Nanobody mutations against a conserved cytoplasmic protein of Staphylococcaceae

The starting design is a nanobody (VHH) of 118 residues, set against a largely helical site on a conserved cytoplasmic protein from Staphylococcaceae. All structures and binding outcomes here are computed by a model, and none is measured in the laboratory.

Target sequence: MNNEELESRLLLIKQSIDVLQEELAPNLKTKDLVLLRYGYNVDEIKQLNNYLFRLTTENKKITKSEIKSKLCEIRNLPEIPMGQVNDVLEGYRLTC

Starting nanobody: QVQLVQSGGGLVQAGGSLRLSCAASVRIFYIAPMGWYRQAPGKQRELVADIPYRGETHYADSGKGRFTISRDNAKNTVYLQMNRLKPEDTAVYYCHATLFGGPHNNAWGQGTQVTVSS

In silico complex, binder last:
Amino acid sequence: MNNEELESRLLLIKQSIDVLQEELAPNLKTKDLVLLRYGYNVDEIKQLNNYLFRLTTENKKITKSEIKSKLCEIRNLPEIPMGQVNDVLEGYRLTC
Amino acid sequence: QVQLVQSGGGLVQAGGSLRLSCAASVRIFYIAPMGWYRQAPGKQRELVADIPYRGETHYADSGKGRFTISRDNAKNTVYLQMNRLKPEDTAVYYCHATLFGGPHNNAWGQGTQVTVSS
Repeated sequence: MNNEELESRLLLIKQSIDVLQEELAPNLKTKDLVLLRYGYNVDEIKQLNNYLFRLTTENKKITKSEIKSKLCEIRNLPEIPMGQVNDVLEGYRLTC
Repeated sequence: QVQLVQSGGGLVQAGGSLRLSCAASVRIFYIAPMGWYRQAPGKQRELVADIPYRGETHYADSGKGRFTISRDNAKNTVYLQMNRLKPEDTAVYYCHATLFGGPHNNAWGQGTQVTVSS
């Protein structure tokens, strides 16, 4: 199976999961579902996991604005919607 | 290769309206979410509106109530309707998409100039 065929199959799987989630469990925001929904790649997931683990072990208070800033850095975007920040926090079972 | 091709934009008087379009060269809707960003001279690029594959759209405060983002799945196209334009809306507007898979998650359109004269 070549890379183009593999990408097409993975995209179909992602779309199928998204439809099932919307129809059967629209409010379910587990870690892997959130990461899949927003399209986090392997390197971004590694950076995110390291960042969030460090926060919990250091018991630091942190604002949603600071988390948003870090997610923008990880995603290489100038800004992301606060809804993505909220979903990531819910998926990781974290509160500010 | 994924490409986002923008159209619309131009010069308009304050109070006017413009509709921006962003068409994908492939079926980019599998990849959602999509959105619009803008960059005024001397400023950082900022989010204007975001439309996820499912869930609620998001709008930045600067355009809330005046701007509407939508998508047409049959045409693989995202639109930004901008009403009651103000001179402070003057910027280059960029379409954005999050790509599924691979090491590069972000695709950007070429940019389209919107100029709102007083």

Residues are numbered sequentially along each chain, not by an antibody scheme. The binder's Y30 (CDR1), Y53 and R54 (CDR2) and F100 (CDR3) line the target helix running through L11, K14, D18 and E22. Further along CDR3, N105 and N106 hydrogen-bond to the target's G39, E44, R75 and N76. Framework residues Y37, R45, L47 and W108, with D50, H58 and H96, cradle the target loop from L77 to P81.

Each step mutates the template, meaning the best design so far, and is compared with it.

1. What does N105L do in CDR3? Prediction: The mutant is a poorer predicted binder and is set aside. N105 hydrogen-bonds to the target's E44 and G39 backbone and rests against its N41, whereas leucine keeps no lasting contact. This polar patch probably needs a side chain that can form hydrogen bonds.

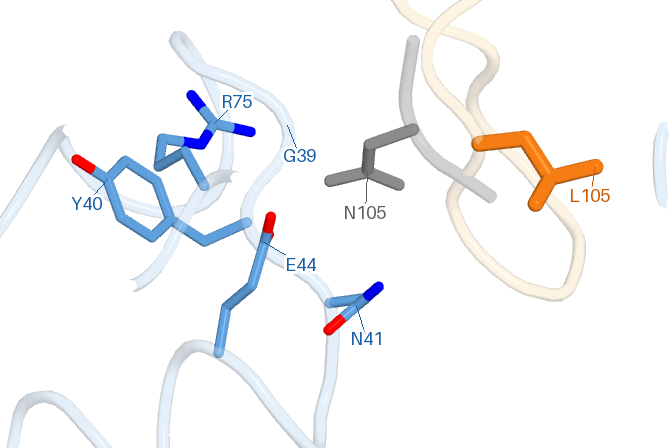
N105L beside the target's G39, N41, E44 and R75, with the old side chain in gray, the new one in orange and target residues in blue. Dashes in these pictures mark polar contacts in a single prediction; the description keeps to bonds found in a majority of the models.

2. How does G102F, also in CDR3, fare? Prediction: It is level with the template by the score and is not kept. The glycine only grazes the target's N41, while phenylalanine reaches its E7. The binder picks up contacts along the target helix at L11, Q15 and V19, but its N105 leaves target N41, so gains and losses may cancel.

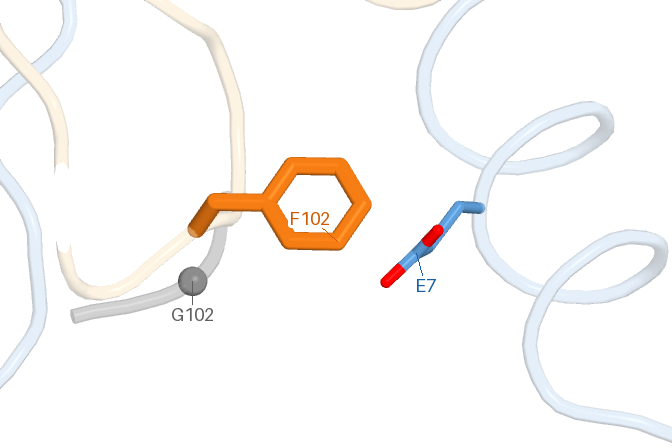
G102F with the target's E7.

3. What follows from Y30F/F100G, in CDR1 and CDR3? Prediction: The pair is expected to be a much weaker binder and is dropped. In the template, Y30 touches the target's L11, and F100 sits among its L10, L11, K14 and L36. The mutant cannot be placed reliably on the target. Removing the whole side chain at 100 is a plausible cause, but the two mutations are not separated.

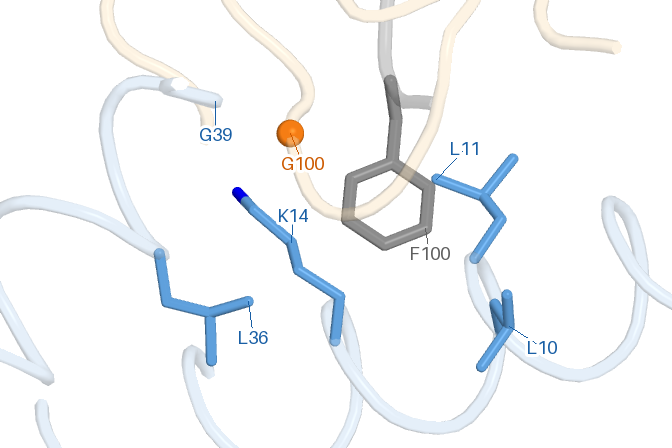
F100G with the target's L10, L11, K14 and L36.

4. What is the effect of T98S in CDR3? Prediction: It is inferior by the score, so threonine stays. T98 lightly touches the target's Y38, G39 and R75. Serine loses the touch on G39, while the binder's P33 gains contact with target Y38. These small shifts do not explain the result, though threonine's extra methyl group may help steady the loop.

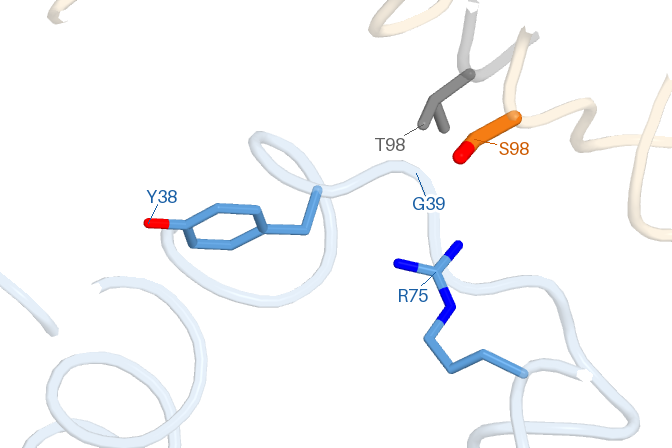
T98S with the target's Y38, G39 and R75.

5. And G101L, in the same loop? Prediction: This is a better predicted binder and becomes the template. Glycine makes no lasting contact, whereas leucine lies against the target's E7 and L11. The binder's I31 and R54 also gain contacts, with target K14 and V19 respectively. The benefit probably comes from covering helix surface that glycine leaves open.

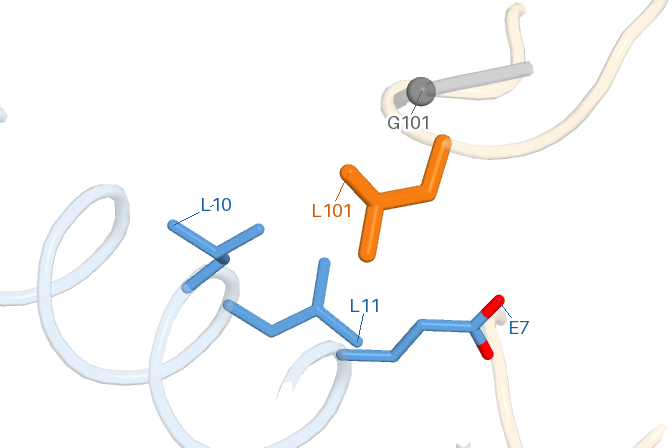
G101L with the target's E7, L10 and L11.

6. How does R27I/Y53I/F100L, spread over all three CDRs, compare? Prediction: It is expected to be a weaker binder and is discarded. Isoleucine at 27 gives up a salt bridge to the target's E7, and isoleucine at 53 loses a faint contact with its Q15. Leucine at 100 still meets target K14 but trades L36 for L11, and the binder's Y30 comes away from target Q15. Any of these losses could contribute.

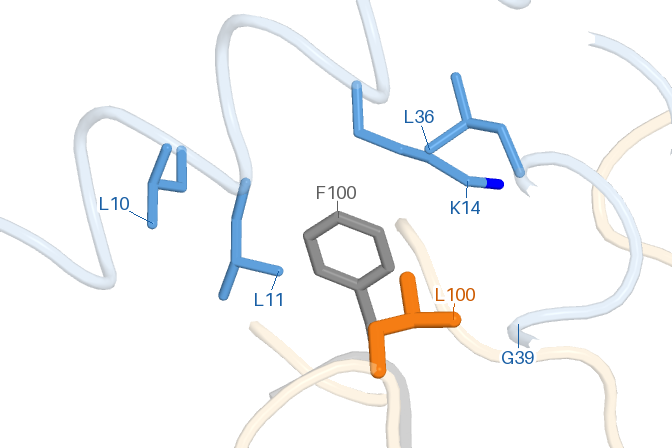
F100L with the target's L11, K14 and L36.

7. What happens with Y30G in CDR1? Prediction: Predicted binding is about the same, and the template stands. The tyrosine rests on the target's Q15, and glycine leaves no contact in its place. Since the whole ring can go at no clear cost, this contact seems to contribute little.

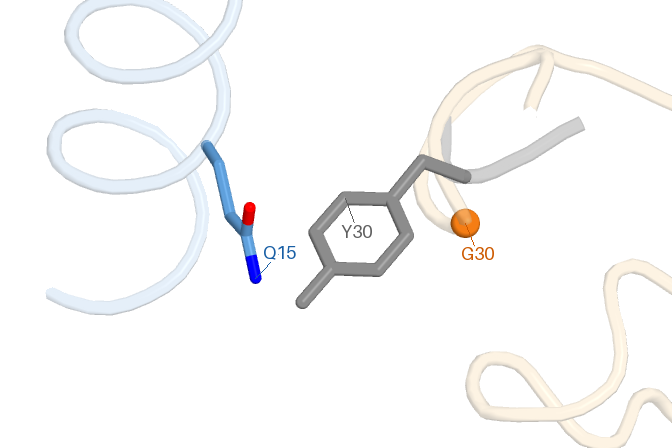
Y30G with the target's Q15.

8. Where does G55W/H96Y/L101G lead? Prediction: The result is far inferior by the score and is rejected. In the template, G55 of CDR2 skims the target's E22 and R37, H96 of CDR3 touches its L77, and L101 covers its E7 and L11. The mutant has no dependable placement. L101G undoes the gain of step 5, and the two new large rings may crowd their sites, but the share of each is unknown.

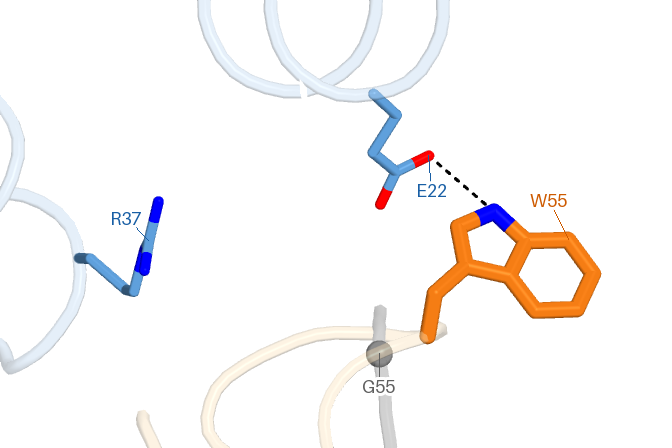
G55W with the target's E22 and R37.

9. Does L99I in CDR3 matter? Prediction: The mutant ties with the template and is not adopted. Leucine only brushes the target's G39, and isoleucine has no persistent contact. Exchanging similar hydrophobic side chains probably counts for little at a position so loosely involved.

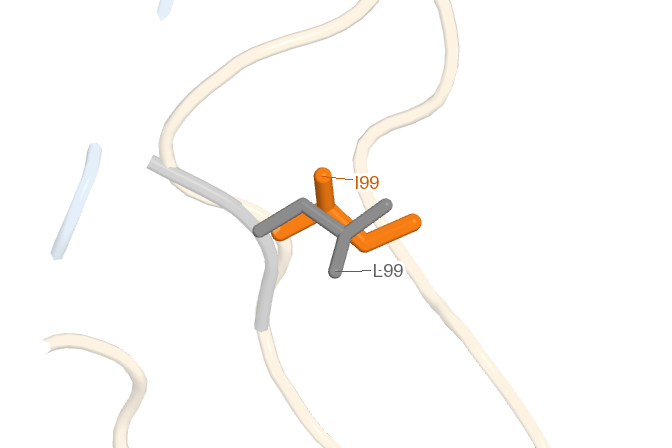
L99I, with no target residue near enough to draw.

10. What comes of P52L/F100Y, in CDR2 and CDR3? Prediction: The pair is expected to be a stronger binder, and both mutations enter the template. Leucine at 52 reaches the target's R37 and Y38, where proline has no stable contact. Tyrosine at 100 keeps the phenylalanine's contacts with target K14 and L36, adds G39, and hydrogen-bonds to K14. The binder's P33 also meets target Y38. Against this, binder I31 leaves target K14, binder R54 loses a backbone hydrogen bond to target R37, and binder E56 nears the like-charged target D87. Fuller coverage around the target's R37 and Y38 may outweigh these costs, though neither mutation is tested alone.

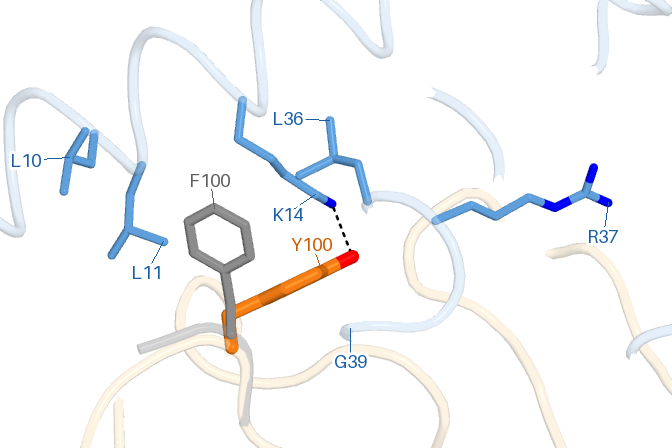
F100Y with the target's K14, L36, R37 and G39.

11. How does N105H in CDR3 perform? Prediction: It is superior by the score and is carried forward. In this template the asparagine's only firm contact is a hydrogen bond to the target's E44. Histidine keeps that bond, adds others to the target's R75 and G39 backbone, and lies against its N41 and E44. The gain comes even though binder Y100 loses its bond to target K14 and binder N106 lets go of target N76 and L77. A ring that both donates and accepts hydrogen bonds seems to suit this polar patch, consistent with leucine's result in step 1.

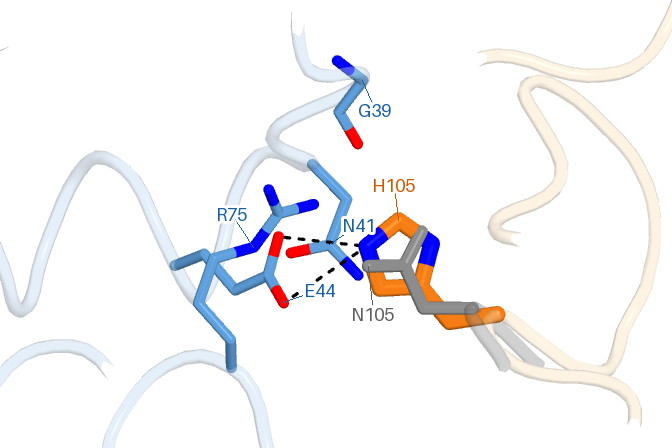
N105H with the target's G39, N41, E44 and R75.

12. What about Y30I/H58F/H96M, one in each CDR? Prediction: This is a much poorer predicted binder and is not retained. In the template, Y30 meets the target's L11, H58 its Y38 and P81, and H96 its L77. The mutant's position is too uncertain to read new contacts. Position 30 tolerates glycine in step 7, which casts more suspicion on the other two mutations without settling the cause.

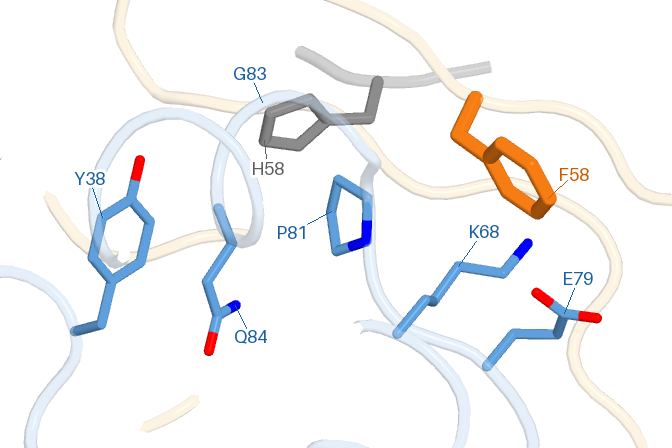
H58F with the target's Y38, E79, P81 and G83.

13. What does F29Y change in CDR1? Prediction: The two designs are comparable by the score, so phenylalanine remains. Either ring lies against the target's L11 and Q15, and the added hydroxyl finds no hydrogen-bond partner on the target. Elsewhere, binder W108 gains target L77, while binder Y53 and H58 lose target D18 and Y38 respectively, with no clear net effect.

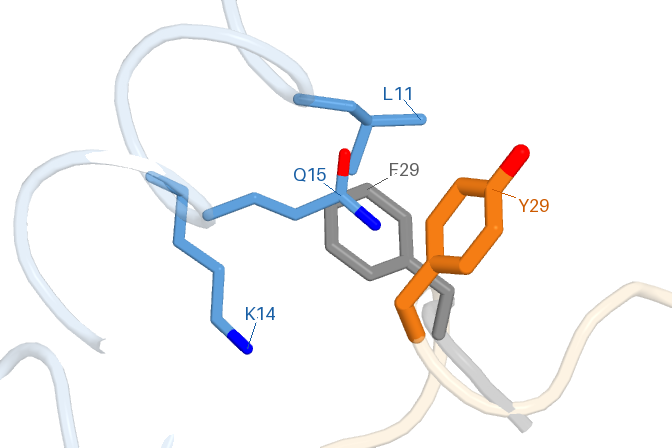
F29Y with the target's L11, K14 and Q15.

14. How does D50F/G55R/H58M, all in CDR2, turn out? Prediction: It is a better predicted binder, and all three mutations join the template. Aspartate at 50 hardly reaches the target's P81, whereas phenylalanine sits against both Y38 and P81. Methionine at 58 keeps the histidine's contacts with those two target residues and adds G83. Arginine at 55, replacing a glycine without steady contacts, runs along target E22 and forms a salt bridge with E23. In CDR1, I31 takes up the target's L11, K14 and Q15 as F29 withdraws. Nonpolar cover for a tyrosine and a proline, and a positive charge beside two glutamates, are both reasonable explanations, and the credit cannot be divided.

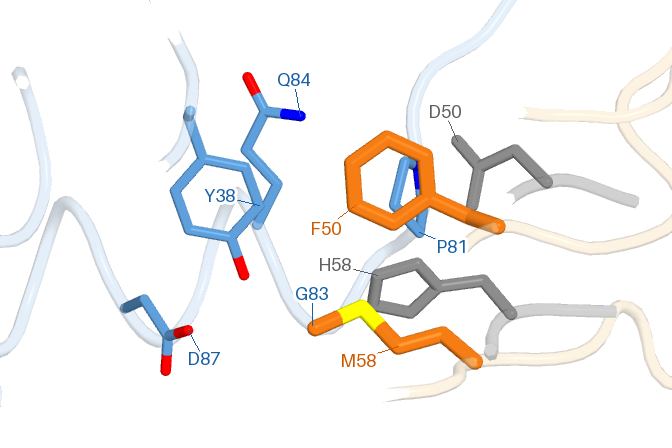
H58M and D50F with the target's Y38, P81 and G83.

15. What is the outcome of Y53R/H96L/Y100Q? Prediction: The mutant is inferior by the score and is left behind. Y53 spans the target's Q15, D18, V19 and E22. Arginine keeps D18 and E22 and hydrogen-bonds to Q21, but comes close to the target's R37, another positive charge. Leucine at 96 touches target L77 as histidine does. Glutamine at 100 retains only contact with target K14, giving up the tyrosine's hydrogen bonds to K14 and the L36 and R37 backbone. Binder R54 gains a salt bridge to target E22, while binder E56 loses one to target K29. Charge repulsion at 53 may contribute, but this step does not isolate it.

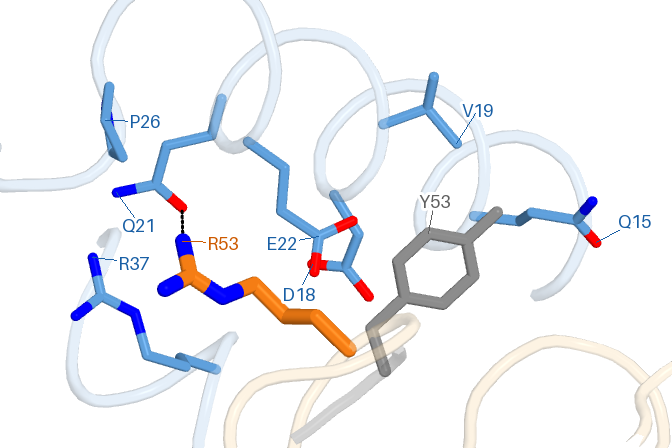
Y53R with the target's D18, Q21, E22 and R37.

16. How does E56V/H96T/N106L, in CDR2 and CDR3, affect the design? Prediction: It is expected to be a far weaker binder and is dropped. Valine cannot make E56's salt bridges to the target's K29 and R37, and it sits by target E22 instead. Threonine at 96 loses target L77. Leucine at 106 gives up a hydrogen bond to the target's R75 backbone and only grazes its L11. The nanobody shifts on the target, probably because several anchors go at once.

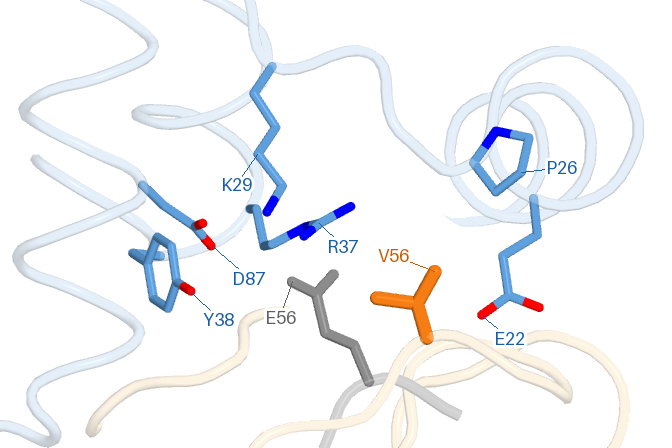
E56V with the target's E22, K29, R37 and D87.

17. What does Y30Q/I31V/Y100W bring to CDR1 and CDR3? Prediction: Expected binding is essentially unchanged, and the template is kept. Glutamine at 30 loses the tyrosine's hydrogen bond to the target's Q15 and scarcely touches it. Valine at 31 preserves contact with target L11, K14 and Q15 and adds a backbone hydrogen bond to K14. Tryptophan at 100 meets target L10, K14 and G39 without the tyrosine's hydrogen bonds. These positions may be tolerant, or the effects may offset one another.

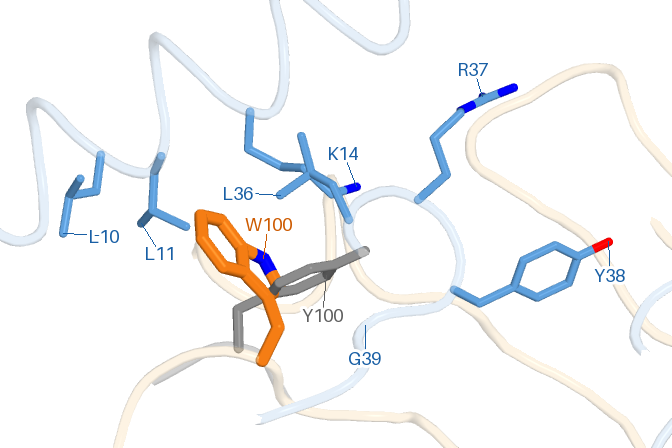
Y100W with the target's L10, K14, L36 and G39.

18. What does Y100Q do on its own? Prediction: It is on a par with the template by the score and is not taken up. Glutamine touches only the target's K14, losing the tyrosine's hydrogen bonds and its contacts with L36 and G39. Binder R27 gains a salt bridge to target E4, and binder W108 reaches target L77, which may compensate. Tyrosine is thus dispensable in this template, and the decline in step 15 more likely involves Y53R or H96L.

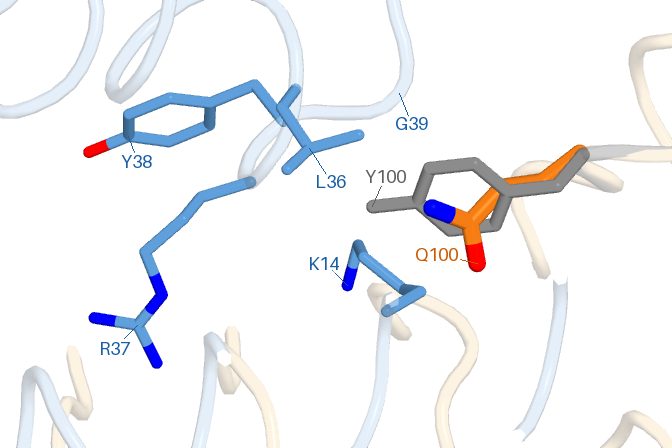
Y100Q with the target's K14, L36, R37 and G39.

19. How does L101H in CDR3 compare? Prediction: It is an equally good predicted binder, so leucine stays. Histidine keeps contact with the target's E7 but not its L11, and binder W108 again gains target L77. Together with step 5, this suggests that having a side chain here to meet the helix matters more than its being hydrophobic.

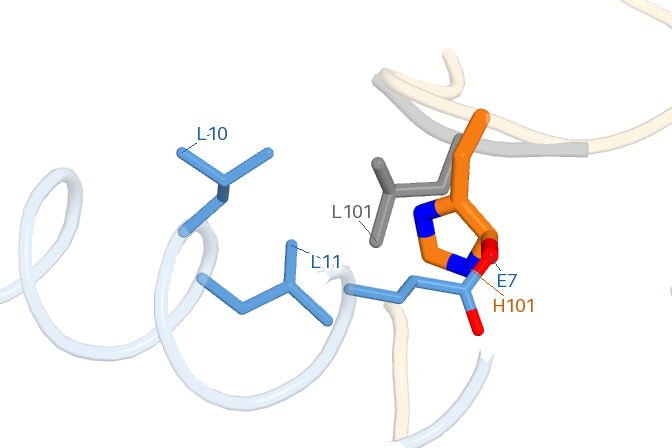
L101H with the target's E7, L10 and L11.

The best design overall is the template from step 14, carrying D50F/P52L/G55R/H58M/F100Y/G101L/N105H. It is a far better predicted binder than the starting design, and its interface is modelled with confidence.

Final nanobody: QVQLVQSGGGLVQAGGSLRLSCAASVRIFYIAPMGWYRQAPGKQRELVAFILYRRETMYADSGKGRFTISRDNAKNTVYLQMNRLKPEDTAVYYCHATLYLGPHHNAWGQGTQVTVSS

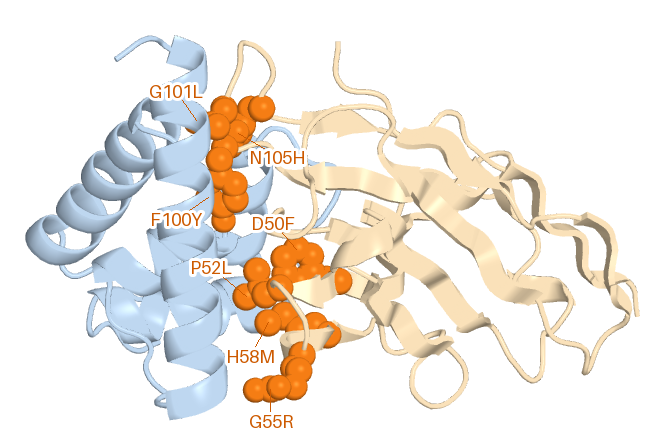
The whole final complex, with the target in pale blue, the binder in pale orange and the side chains that differ from the start as orange spheres.

What does this target want from a binder? The clearest evidence comes from single mutations in CDR3. The predictions favor a hydrogen-bonding side chain at binder position 105, best of all histidine among those tried, facing the target's G39, N41 and E44. They also favor leucine or histidine over glycine at 101, beside target E7, and threonine over serine at 98.

In CDR2, where the evidence comes from combined mutations, the predictions favor nonpolar F50, L52 and M58 around the target's Y38 and P81, with a positive R55 by its E22 and E23. The best design also keeps binder Y53 and I31 along the target helix, binder E56 paired with target K29 and R37, and binder N106 bonded to the target's R75 backbone. Its framework residues Y37, R45, L47 and W108 hold the target loop from P78 to P81, though they are never varied. Binder positions 29, 30, 99 and 102 show some freedom, and 100 accepts tyrosine, glutamine or, alongside other mutations, tryptophan.

The predictions disfavor leucine at 105 and, less certainly, glycine at 100, arginine at 53 near the target's R37, and nonpolar replacements for E56 and N106. They also lean toward keeping the binder's H96 against target L77: every design that replaces it fares worse, although each carries other mutations too.